User: The target is a DUF3786 domain-containing protein.

Target sequence: MTYEIALNKAWDKIAALASSKKYTVKYFTDIYEVRISDRMMLSISSDTPASEDIAILVLHYLTGFLKYGYNPKEEWISFKDIKGGQSYYPAYQENTIKPILEKFKEKTDDLISYLTESLEGRIVKGGDVTVELPTFSDVYIRMVLWHGDDEFAPEVTILFDRELTEIIPSEDIAVLLFNLAKRISDEL

Starting minibinder: SEEEKSFKKLLKFFKLNTDKSRRLLKKLENDDDGDDDEIDNFLYFIPVFFPGITKKQLIKLVALFLKTVDEKGDVSDDDIDKIAEKVAQ

The two are predicted to dock like this:
């Protein structure tokens, strides 16, 4: 399976909406220049193309942002709260939550340092530790970490504003959060 | 096998999304040009979470799943195991 069809459809959609020749989209700590006319997405710092899967994700976000805006309501929800997303929940737990939980259990301080020092996270109130960090531009998520005790296993929950579901579909939220888990697994 | 484990997980997705699974099969077999954002997003999701799956394998998995639904009204864990094993061969 290749990303060619999805990528072309994503570019076609943004081309129909764009009122500018280019946009800048932050994606975690990467900053991408999105050039509409020649369909290029380049990291500003490395001058390298985004991978196809990341390019699709960024284009879907930008399309939703241009159509609807992003208007956070401070209503923090988890992936399991997304209506119509229940079918993706087992993959989300296995591919995203479980790997992060293992790093939390095995390398607790390294995880928290990576989130705060490398991913621009800040400690906020919640759980035993909660780190709020940027994803797309002005979109923040919160990783809520619980050490657990004799009765309860350690736990990781990722929260985002309900308004995120208005600009990108549940599949894209799943891919976004998987890419966070992948960044963590690759580093630690 | 790890491939069989991945196929079982994907079959469980199909079980939770039977209507979406029917639209997926139609799109894969017939090169349906229809604009179906849900299926396009699903086709984006699949290779991210199930890397290495071929289009042929995906078609076989969803077709066998839907055949079982049509014949039995449901898909058991044993049915999932059998389908995953068959496609992995």
């Amino acid at each position: 399976m290749t990303y060619e069809i999805a990528l072309n459809k994503a570019w076609d959609k943004i081309a129909a909406l764009a009122s500018s020749k280019k946009y800048t989209v932050k994606y975690f700590t990467d900053i991408y220049e999105v050039r509409i006319s020649d369909r290029m997405m380049l990291s500003i710092s490395s001058d390298t193309p985004a991978s196809e899967d990341i390019a699709i994700l960024v284009l879907h976000y930008l399309t939703g942002f241009l159509k609807y805006g992003y208007n956070p309501k401070e209503e923090w929800i988890s992936f399991k709260d997304i209506k119509g997303g229940q079918s993706y929940y087992p993959a989300y737990q296995e591919n995203t939550i479980k790997p992060i939980l293992e790093k939390f259990k095995e390398k607790t301080d390294d995880l928290i340092s990576y989130l705060t020092e490398s991913l621009e996270g800040r400690i906020v109130k919640g759980g035993d530790v909660t780190v709020e960090l940027p994803t797309f531009s002005d979109v923040y998520i919160r990783m809520v970490l619980w050490h657990g005790d004799d009765e309860f296993a350690p736990e990781v929950t990722i929260l985002f504003d309900r308004e995120l579901t208005e600009i990108i579909p549940s599949e894209d939220i799943a891919v976004l959060l998987f890419n966070l888990a992948k960044r963590i697994s690759d580093e630690l | 096998s790890e491939e069989e484990k991945s196929f079982k997980k994907l079959l469980k997705f199909f079980k939770l999304n039977t209507d979406k699974s029917r639209r997926l099969l139609k799109k894969l077999e017939n090169d349906d040009d229809g604009d179906d954002d849900e299926i396009d997003n699903f086709l984006y999701f699949i290779p991210v979470f199930f890397p290495g799956i071929t289009k042929k394998q995906l078609i076989k998995l969803v077709a066998l799943f839907l055949k079982t639904v049509d014949e039995k009204g449901d898909v058991s864990d044993d049915d999932i195991d059998k389908i995953a094993e068959k496609v992995a061969q």

All structures and effects discussed here are computed predictions, and none has been confirmed by experiment.

What does Phe13Lys do to the starting binder, our first reference?

Advisor: The predicted effect is negative. Phe13, in the binder's first helix, rests against target Ser87, Tyr88 and Ala91. With lysine there, the binder cannot be placed reliably, perhaps because a flexible, charged side chain covers this patch less well than an aromatic ring.

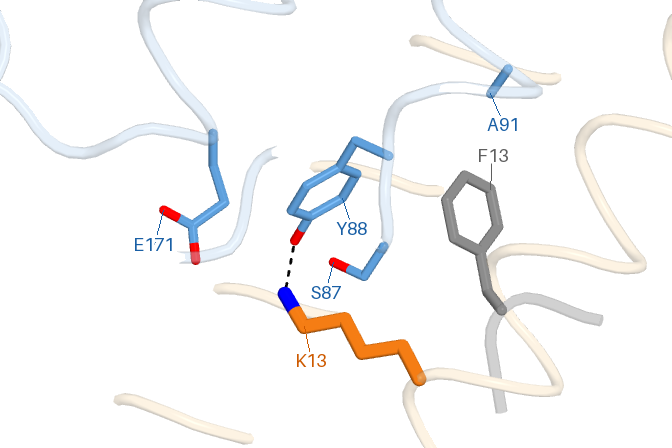
Phe13Lys is shown with the old side chain gray, the new one orange, and target Ser87, Tyr88, Ala91 and Glu171 blue. The close-ups each come from a single predicted structure, whose polar contacts are dashed; the discussion ignores those that don't recur across predictions.

User: What about Lys20Asp with Glu38Leu?

Advisor: The pair is predicted to be damaging. Lys20 in helix 2 hydrogen-bonds to target Tyr88, while Glu38 in helix 3 only grazes target Glu171. The variant has no dependable bound structure. Aspartate may be too short to keep that bond, though either substitution could be responsible.

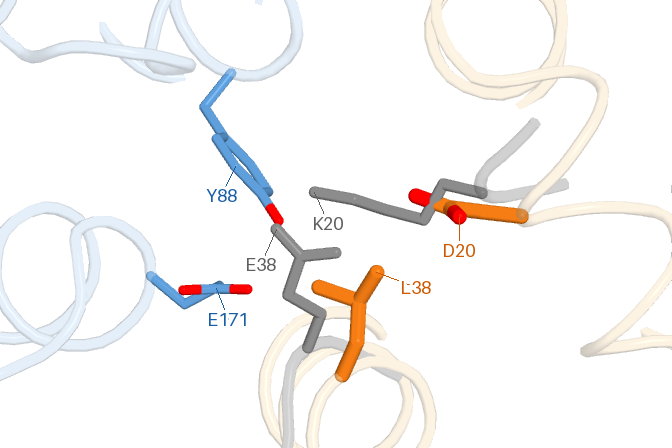
Lys20Asp and Glu38Leu appear beside target Tyr88 and Glu171.

User: And Phe13Ile with Phe45His?

Advisor: Their predicted effect is negative. Phe45 in helix 3 lies against target Tyr88 and Glu171, sharing the tyrosine with binder Phe13. The variant's placement is uncertain, plausibly because a smaller side chain and a more polar ring together weaken the cover around Tyr88.

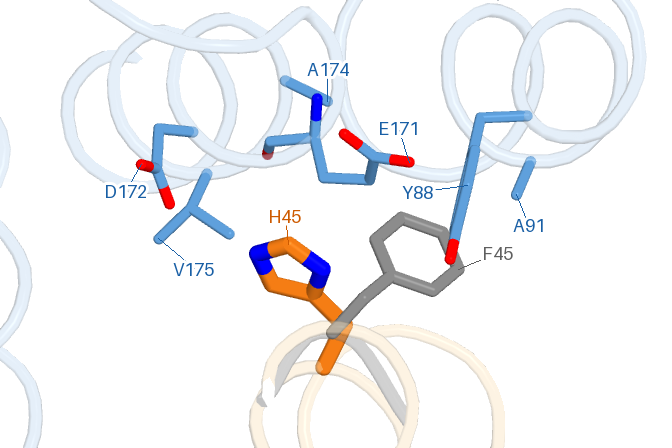
Phe45His is drawn among target residues including Tyr88, Glu171 and Val175.

User: How does Phe45Asn fare alone?

Advisor: It is predicted to be damaging. No clear binding arrangement emerges once the ring against target Tyr88 and Glu171 becomes a small amide, which suggests that position 45 needs a large, nonpolar surface.

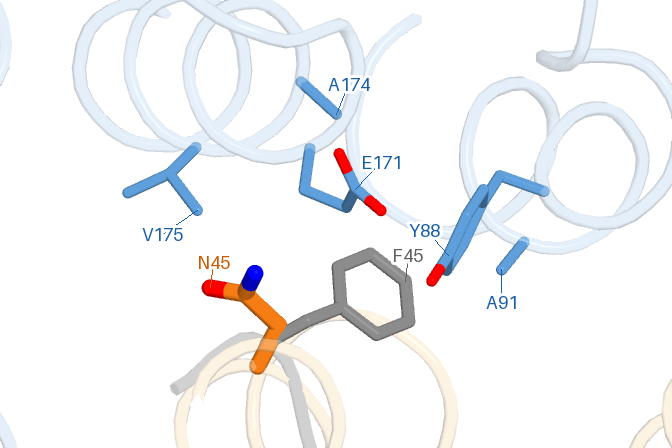
Phe45Asn is shown with target Tyr88, Ala91, Glu171, Ala174 and Val175.

User: What happens with Asn17Phe and Phe42Met?

Advisor: The prediction is negative. Binder loop residue Asn17 has no consistent partner, whereas Phe42 in helix 3 leans on target Tyr88. Losing that ring or crowding the loop might be the cause, but the variant's position is too uncertain to tell.

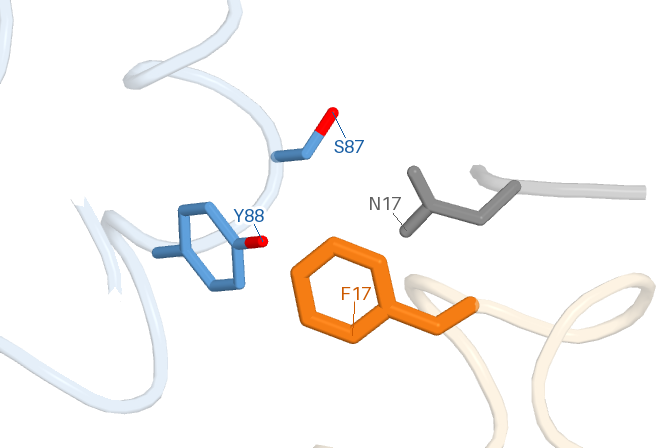
Asn17Phe appears near target Ser87 and Tyr88.

User: And Phe13Ile combined with Phe49Lys?

Advisor: This combination is predicted to be damaging. Phe49 in helix 3 nestles against target Asn95, Ala174, Val175 and Phe178, and the variant has no reliable fit. A charge probably suits this largely hydrophobic patch poorly, although Phe13Ile may contribute. The starting binder remains the reference.

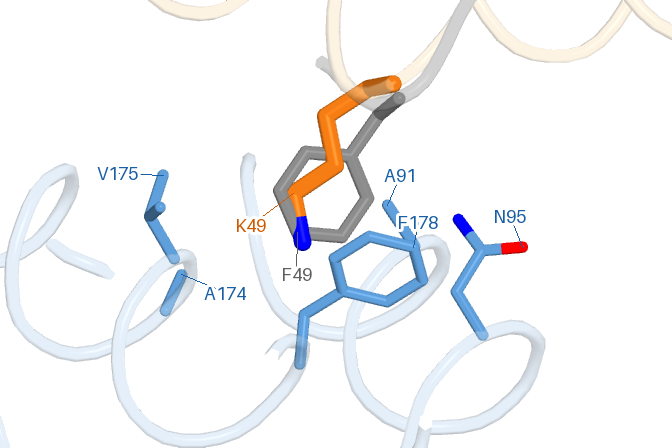
Phe49Lys is laid onto the reference pose beside target Ala91, Asn95, Ala174, Val175 and Phe178.

User: What does Lys26Glu do?

Advisor: Its predicted effect is strongly positive, and this variant becomes the reference. Neither residue at this helix 2 position steadily touches the target. Elsewhere, binder Leu16 gains packing against target Pro90, and binder Phe45 against Ala91, while binder Lys9 and Phe13 lose their packing against target Glu94 and Ser87, respectively. These shifts do not readily explain so large a gain. One possibility is that glutamate eases repulsion within a lysine-rich helix.

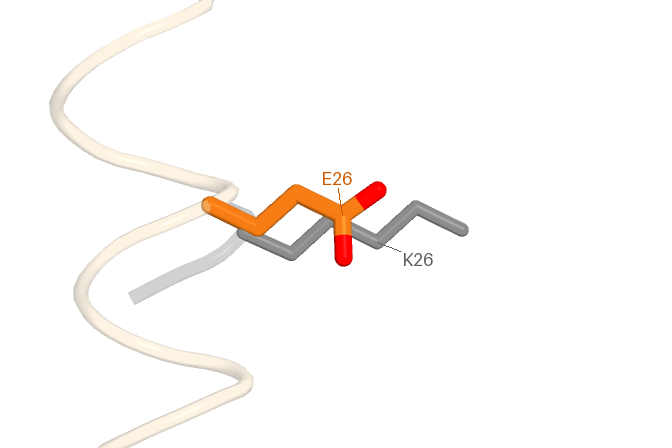
Lys26Glu is shown, with no target residue near enough to draw.

User: What if Pro47Met and Ile53Val are added?

Advisor: They are predicted to be highly advantageous, and both join Glu26 in the reference. Pro47 in helix 3 contacts target Met1 and Tyr3. Methionine keeps those contacts, adds target Thr2 and makes a backbone hydrogen bond to Tyr3. Binder loop position 53 just brushes Met1 either way, and binder Phe49 loses contact with target Ala91. Methionine offers longer reach and the backbone NH that proline lacks, so it may suit this site, but its share is not isolated.

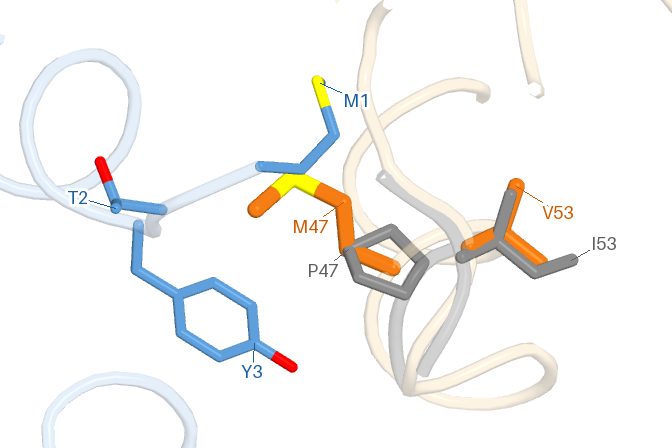
Pro47Met and Ile53Val appear with target Met1, Thr2 and Tyr3.

User: What about Glu26Lys with Met47Pro, keeping Val53?

Advisor: The predicted effect is strongly negative, so the reference stands. Proline gives up the contact with target Thr2 and the hydrogen bond to Tyr3, and binder Asn41 leaves target Pro169. Position 26 still has no steady partner. Val53 alone apparently cannot sustain the gains.

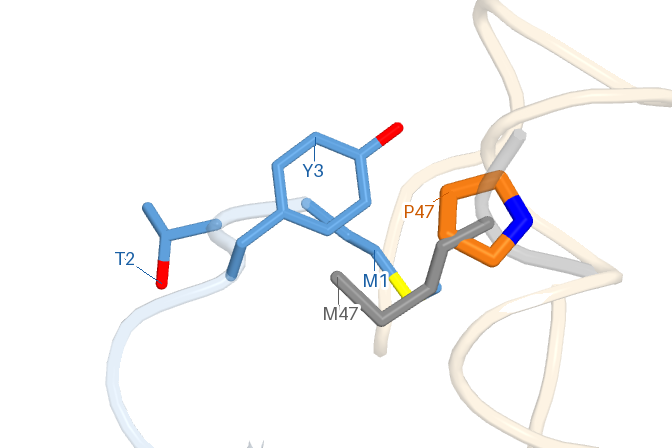
Met47Pro is drawn against target Met1, Thr2 and Tyr3.

User: How does the charge reversal Glu38Lys turn out?

Advisor: It is predicted to be tolerated, with no gain to carry forward. Both side chains only skim target Glu171, probably too lightly for their charge to matter.

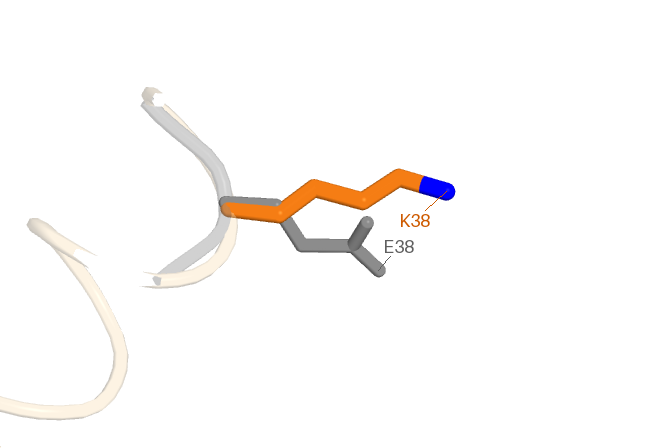
Glu38Lys is shown without any target residue in drawing range.

User: And Asp33Glu with Phe42Asn?

Advisor: Together they are predicted to be damaging. Binder loop position 33 loses its backbone hydrogen bond to target Lys9, though neighboring Asp32 forms one and touches target Ile5. Asn42 hydrogen-bonds to target Tyr88 instead of packing against it. The binder also loses the Asn17 hydrogen bond to target Ser87, the Lys20 salt bridge to Glu171 and the Met47 contact with Thr2. A polar link may be a poor replacement for ring packing.

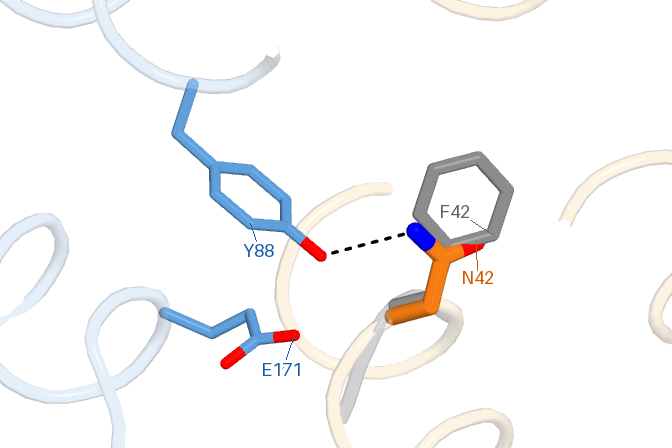
Phe42Asn appears beside target Tyr88 and Glu171.

User: What about Asp33Leu with Gly34Glu?

Advisor: The predicted effect is neutral, leaving the reference unchanged. Both loop positions lose their backbone hydrogen bonds to target Lys9 and find no new partner, so those bonds seem dispensable.

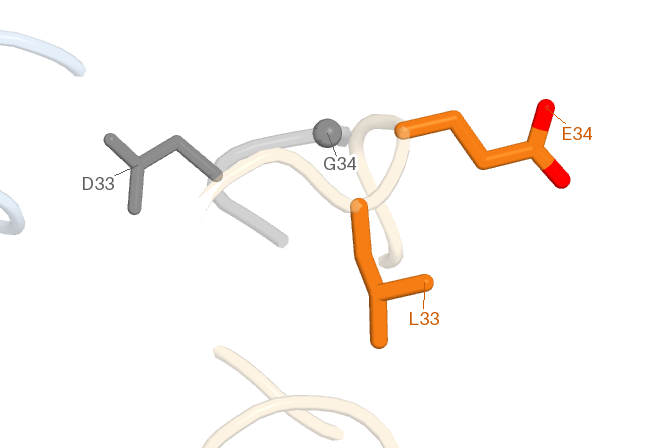
Asp33Leu and Gly34Glu are shown with the old binder laid onto the new pose and no target residue close enough to draw.

User: What does Lys27Phe change?

Advisor: This substitution is predicted to be tolerated, but it is not kept. Lys27 in helix 2 sits near the like charge of target Lys9. Phenylalanine removes that pairing and hardly touches the lysine, which suggests the repulsion costs little.

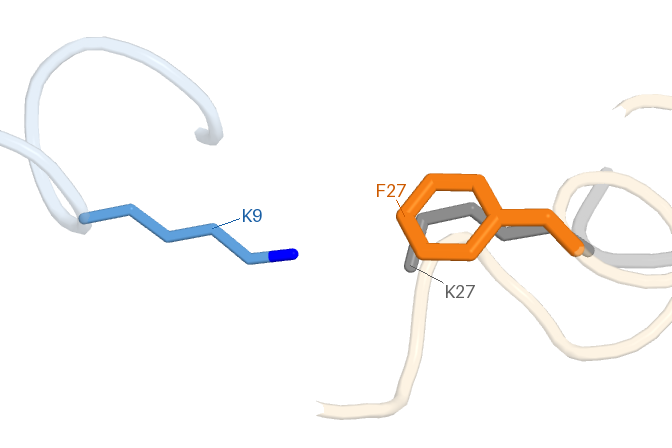
Lys27Phe is drawn with target Lys9.

User: And Lys82Ala?

Advisor: Essentially no change is predicted, and the reference stays. Position 82 lies in helix 5, where neither lysine nor alanine makes lasting contact with the target.

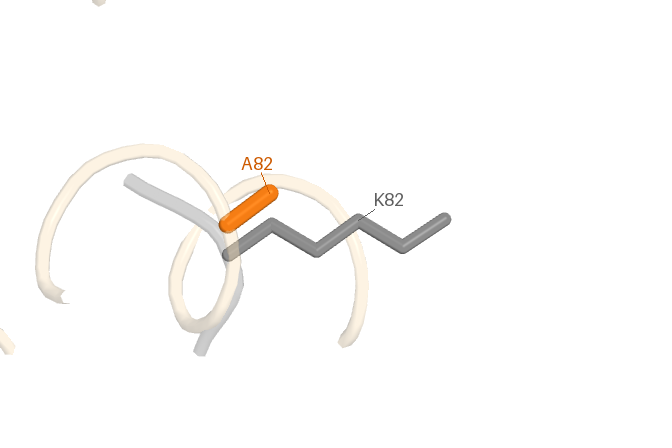
Lys82Ala appears with no target residue close enough to include.

User: How about Phe13Ile with Phe42Glu?

Advisor: Here the predicted effect is negative. Both new side chains still meet target Tyr88, and Ile13 also reaches Ser87. However, binder Leu16, Asn17 and Leu43 lose their respective contacts with target Pro90, Ser87 and Met1. Merely touching Tyr88 seems insufficient, and aromatic rings may seat the surrounding interface better.

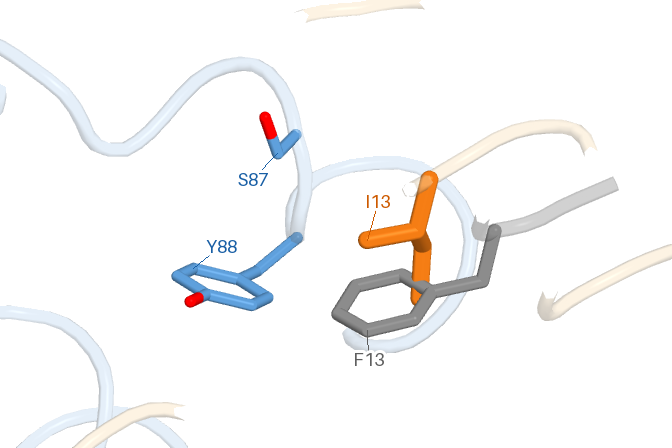
Phe13Ile is shown against target Ser87 and Tyr88.

User: What happens with Asp33Glu and Lys55Thr?

Advisor: The pair is predicted to be tolerated, without replacing the reference. Glu33 keeps the backbone hydrogen bond to target Lys9 and adds packing against Ile5. Target Met1 loses most of its contact with position 55 in helix 4, and its packing with binder Leu43. Tolerance of Asp33Glu here points to Phe42Asn as the likelier problem in their earlier pairing.

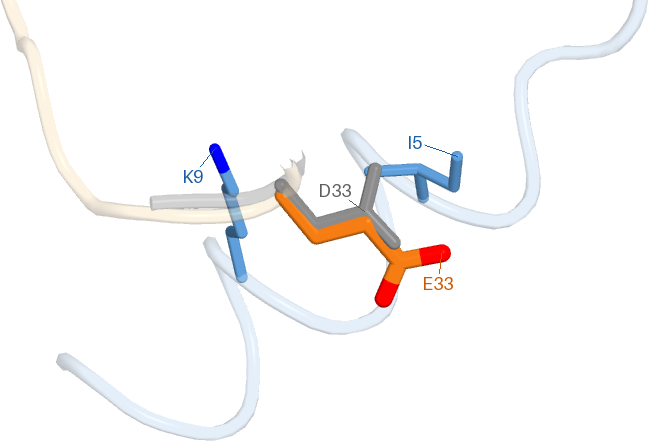
Asp33Glu appears with target Ile5 and Lys9.

User: And Leu43Phe with Tyr44Lys?

Advisor: These helix 3 substitutions are predicted to be severely damaging. Tyr44 fits against target Tyr3, Ile56 and Val175 and hydrogen-bonds to the backbone of Asp53. Lysine trades all this for a salt bridge with target Asp172, while Phe43 loses leucine's contact with Met1. Binder Met47 loses its Thr2 contact and Tyr3 hydrogen bond, and binder Asp40 its packing against target Lys9, although Phe49 regains target Ala91. The salt bridge probably cannot replace a well-fitted tyrosine, but Phe43 may share the blame.

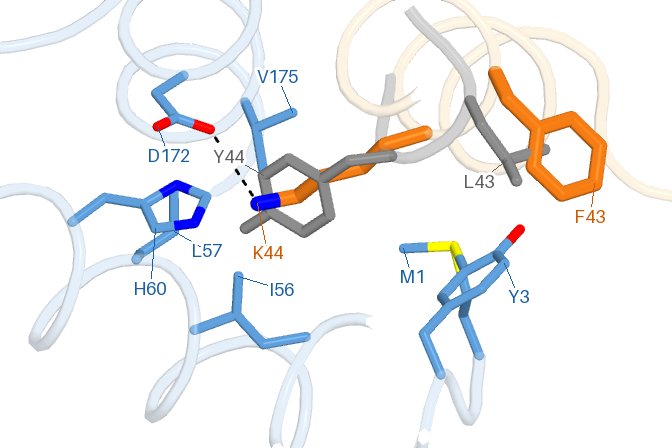
Tyr44Lys and Leu43Phe are drawn among target residues including Met1, Tyr3, Ile56, Asp172 and Val175.

User: Which design is best overall?

Advisor: The variant carrying Lys26Glu, Pro47Met and Ile53Val, whose combined predicted effect relative to the start is strongly positive.

Final sequence: SEEEKSFKKLLKFFKLNTDKSRRLLEKLENDDDGDDDEIDNFLYFIMVFFPGVTKKQLIKLVALFLKTVDEKGDVSDDDIDKIAEKVAQ

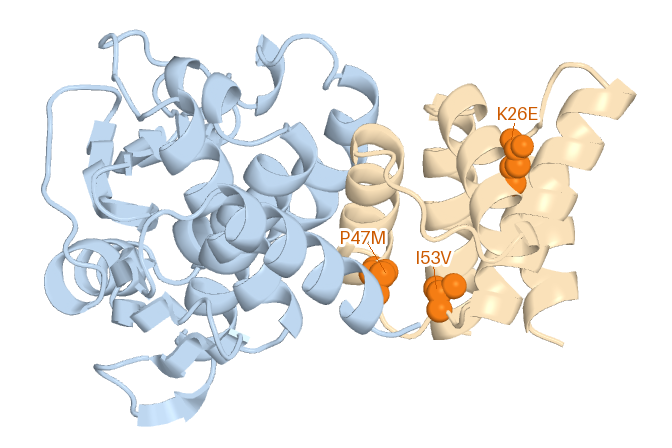
The final complex shows the target in pale blue and the binder in pale orange, with side chains that differ from the start as orange spheres.

User: What does this target want from a binder?

Advisor: The predictions favor a hydrophobic, aromatic face centered on binder helix 3. Phe42 and Phe45, joined by Phe13, surround target Tyr88. Val48 and Phe49 cover target Val175 and Phe178, and Tyr44 combines ring packing with a hydrogen bond to the target backbone. At the rim, binder Lys9 and Lys20 pair with target Glu94 and Glu171, and binder Asp37 and Asp40 with target Lys13 and Lys9, though none is varied alone.

They also favor Met47 against the target's N-terminus, accompanied by Val53, and glutamate at position 26, outside the contact surface. Binder positions 27, 33, 34, 38, 55 and 82 accept some change. The predictions argue against restoring Lys26 and Pro47 together, and against replacing the interface aromatics with small polar or charged residues, most directly at positions 13 and 45.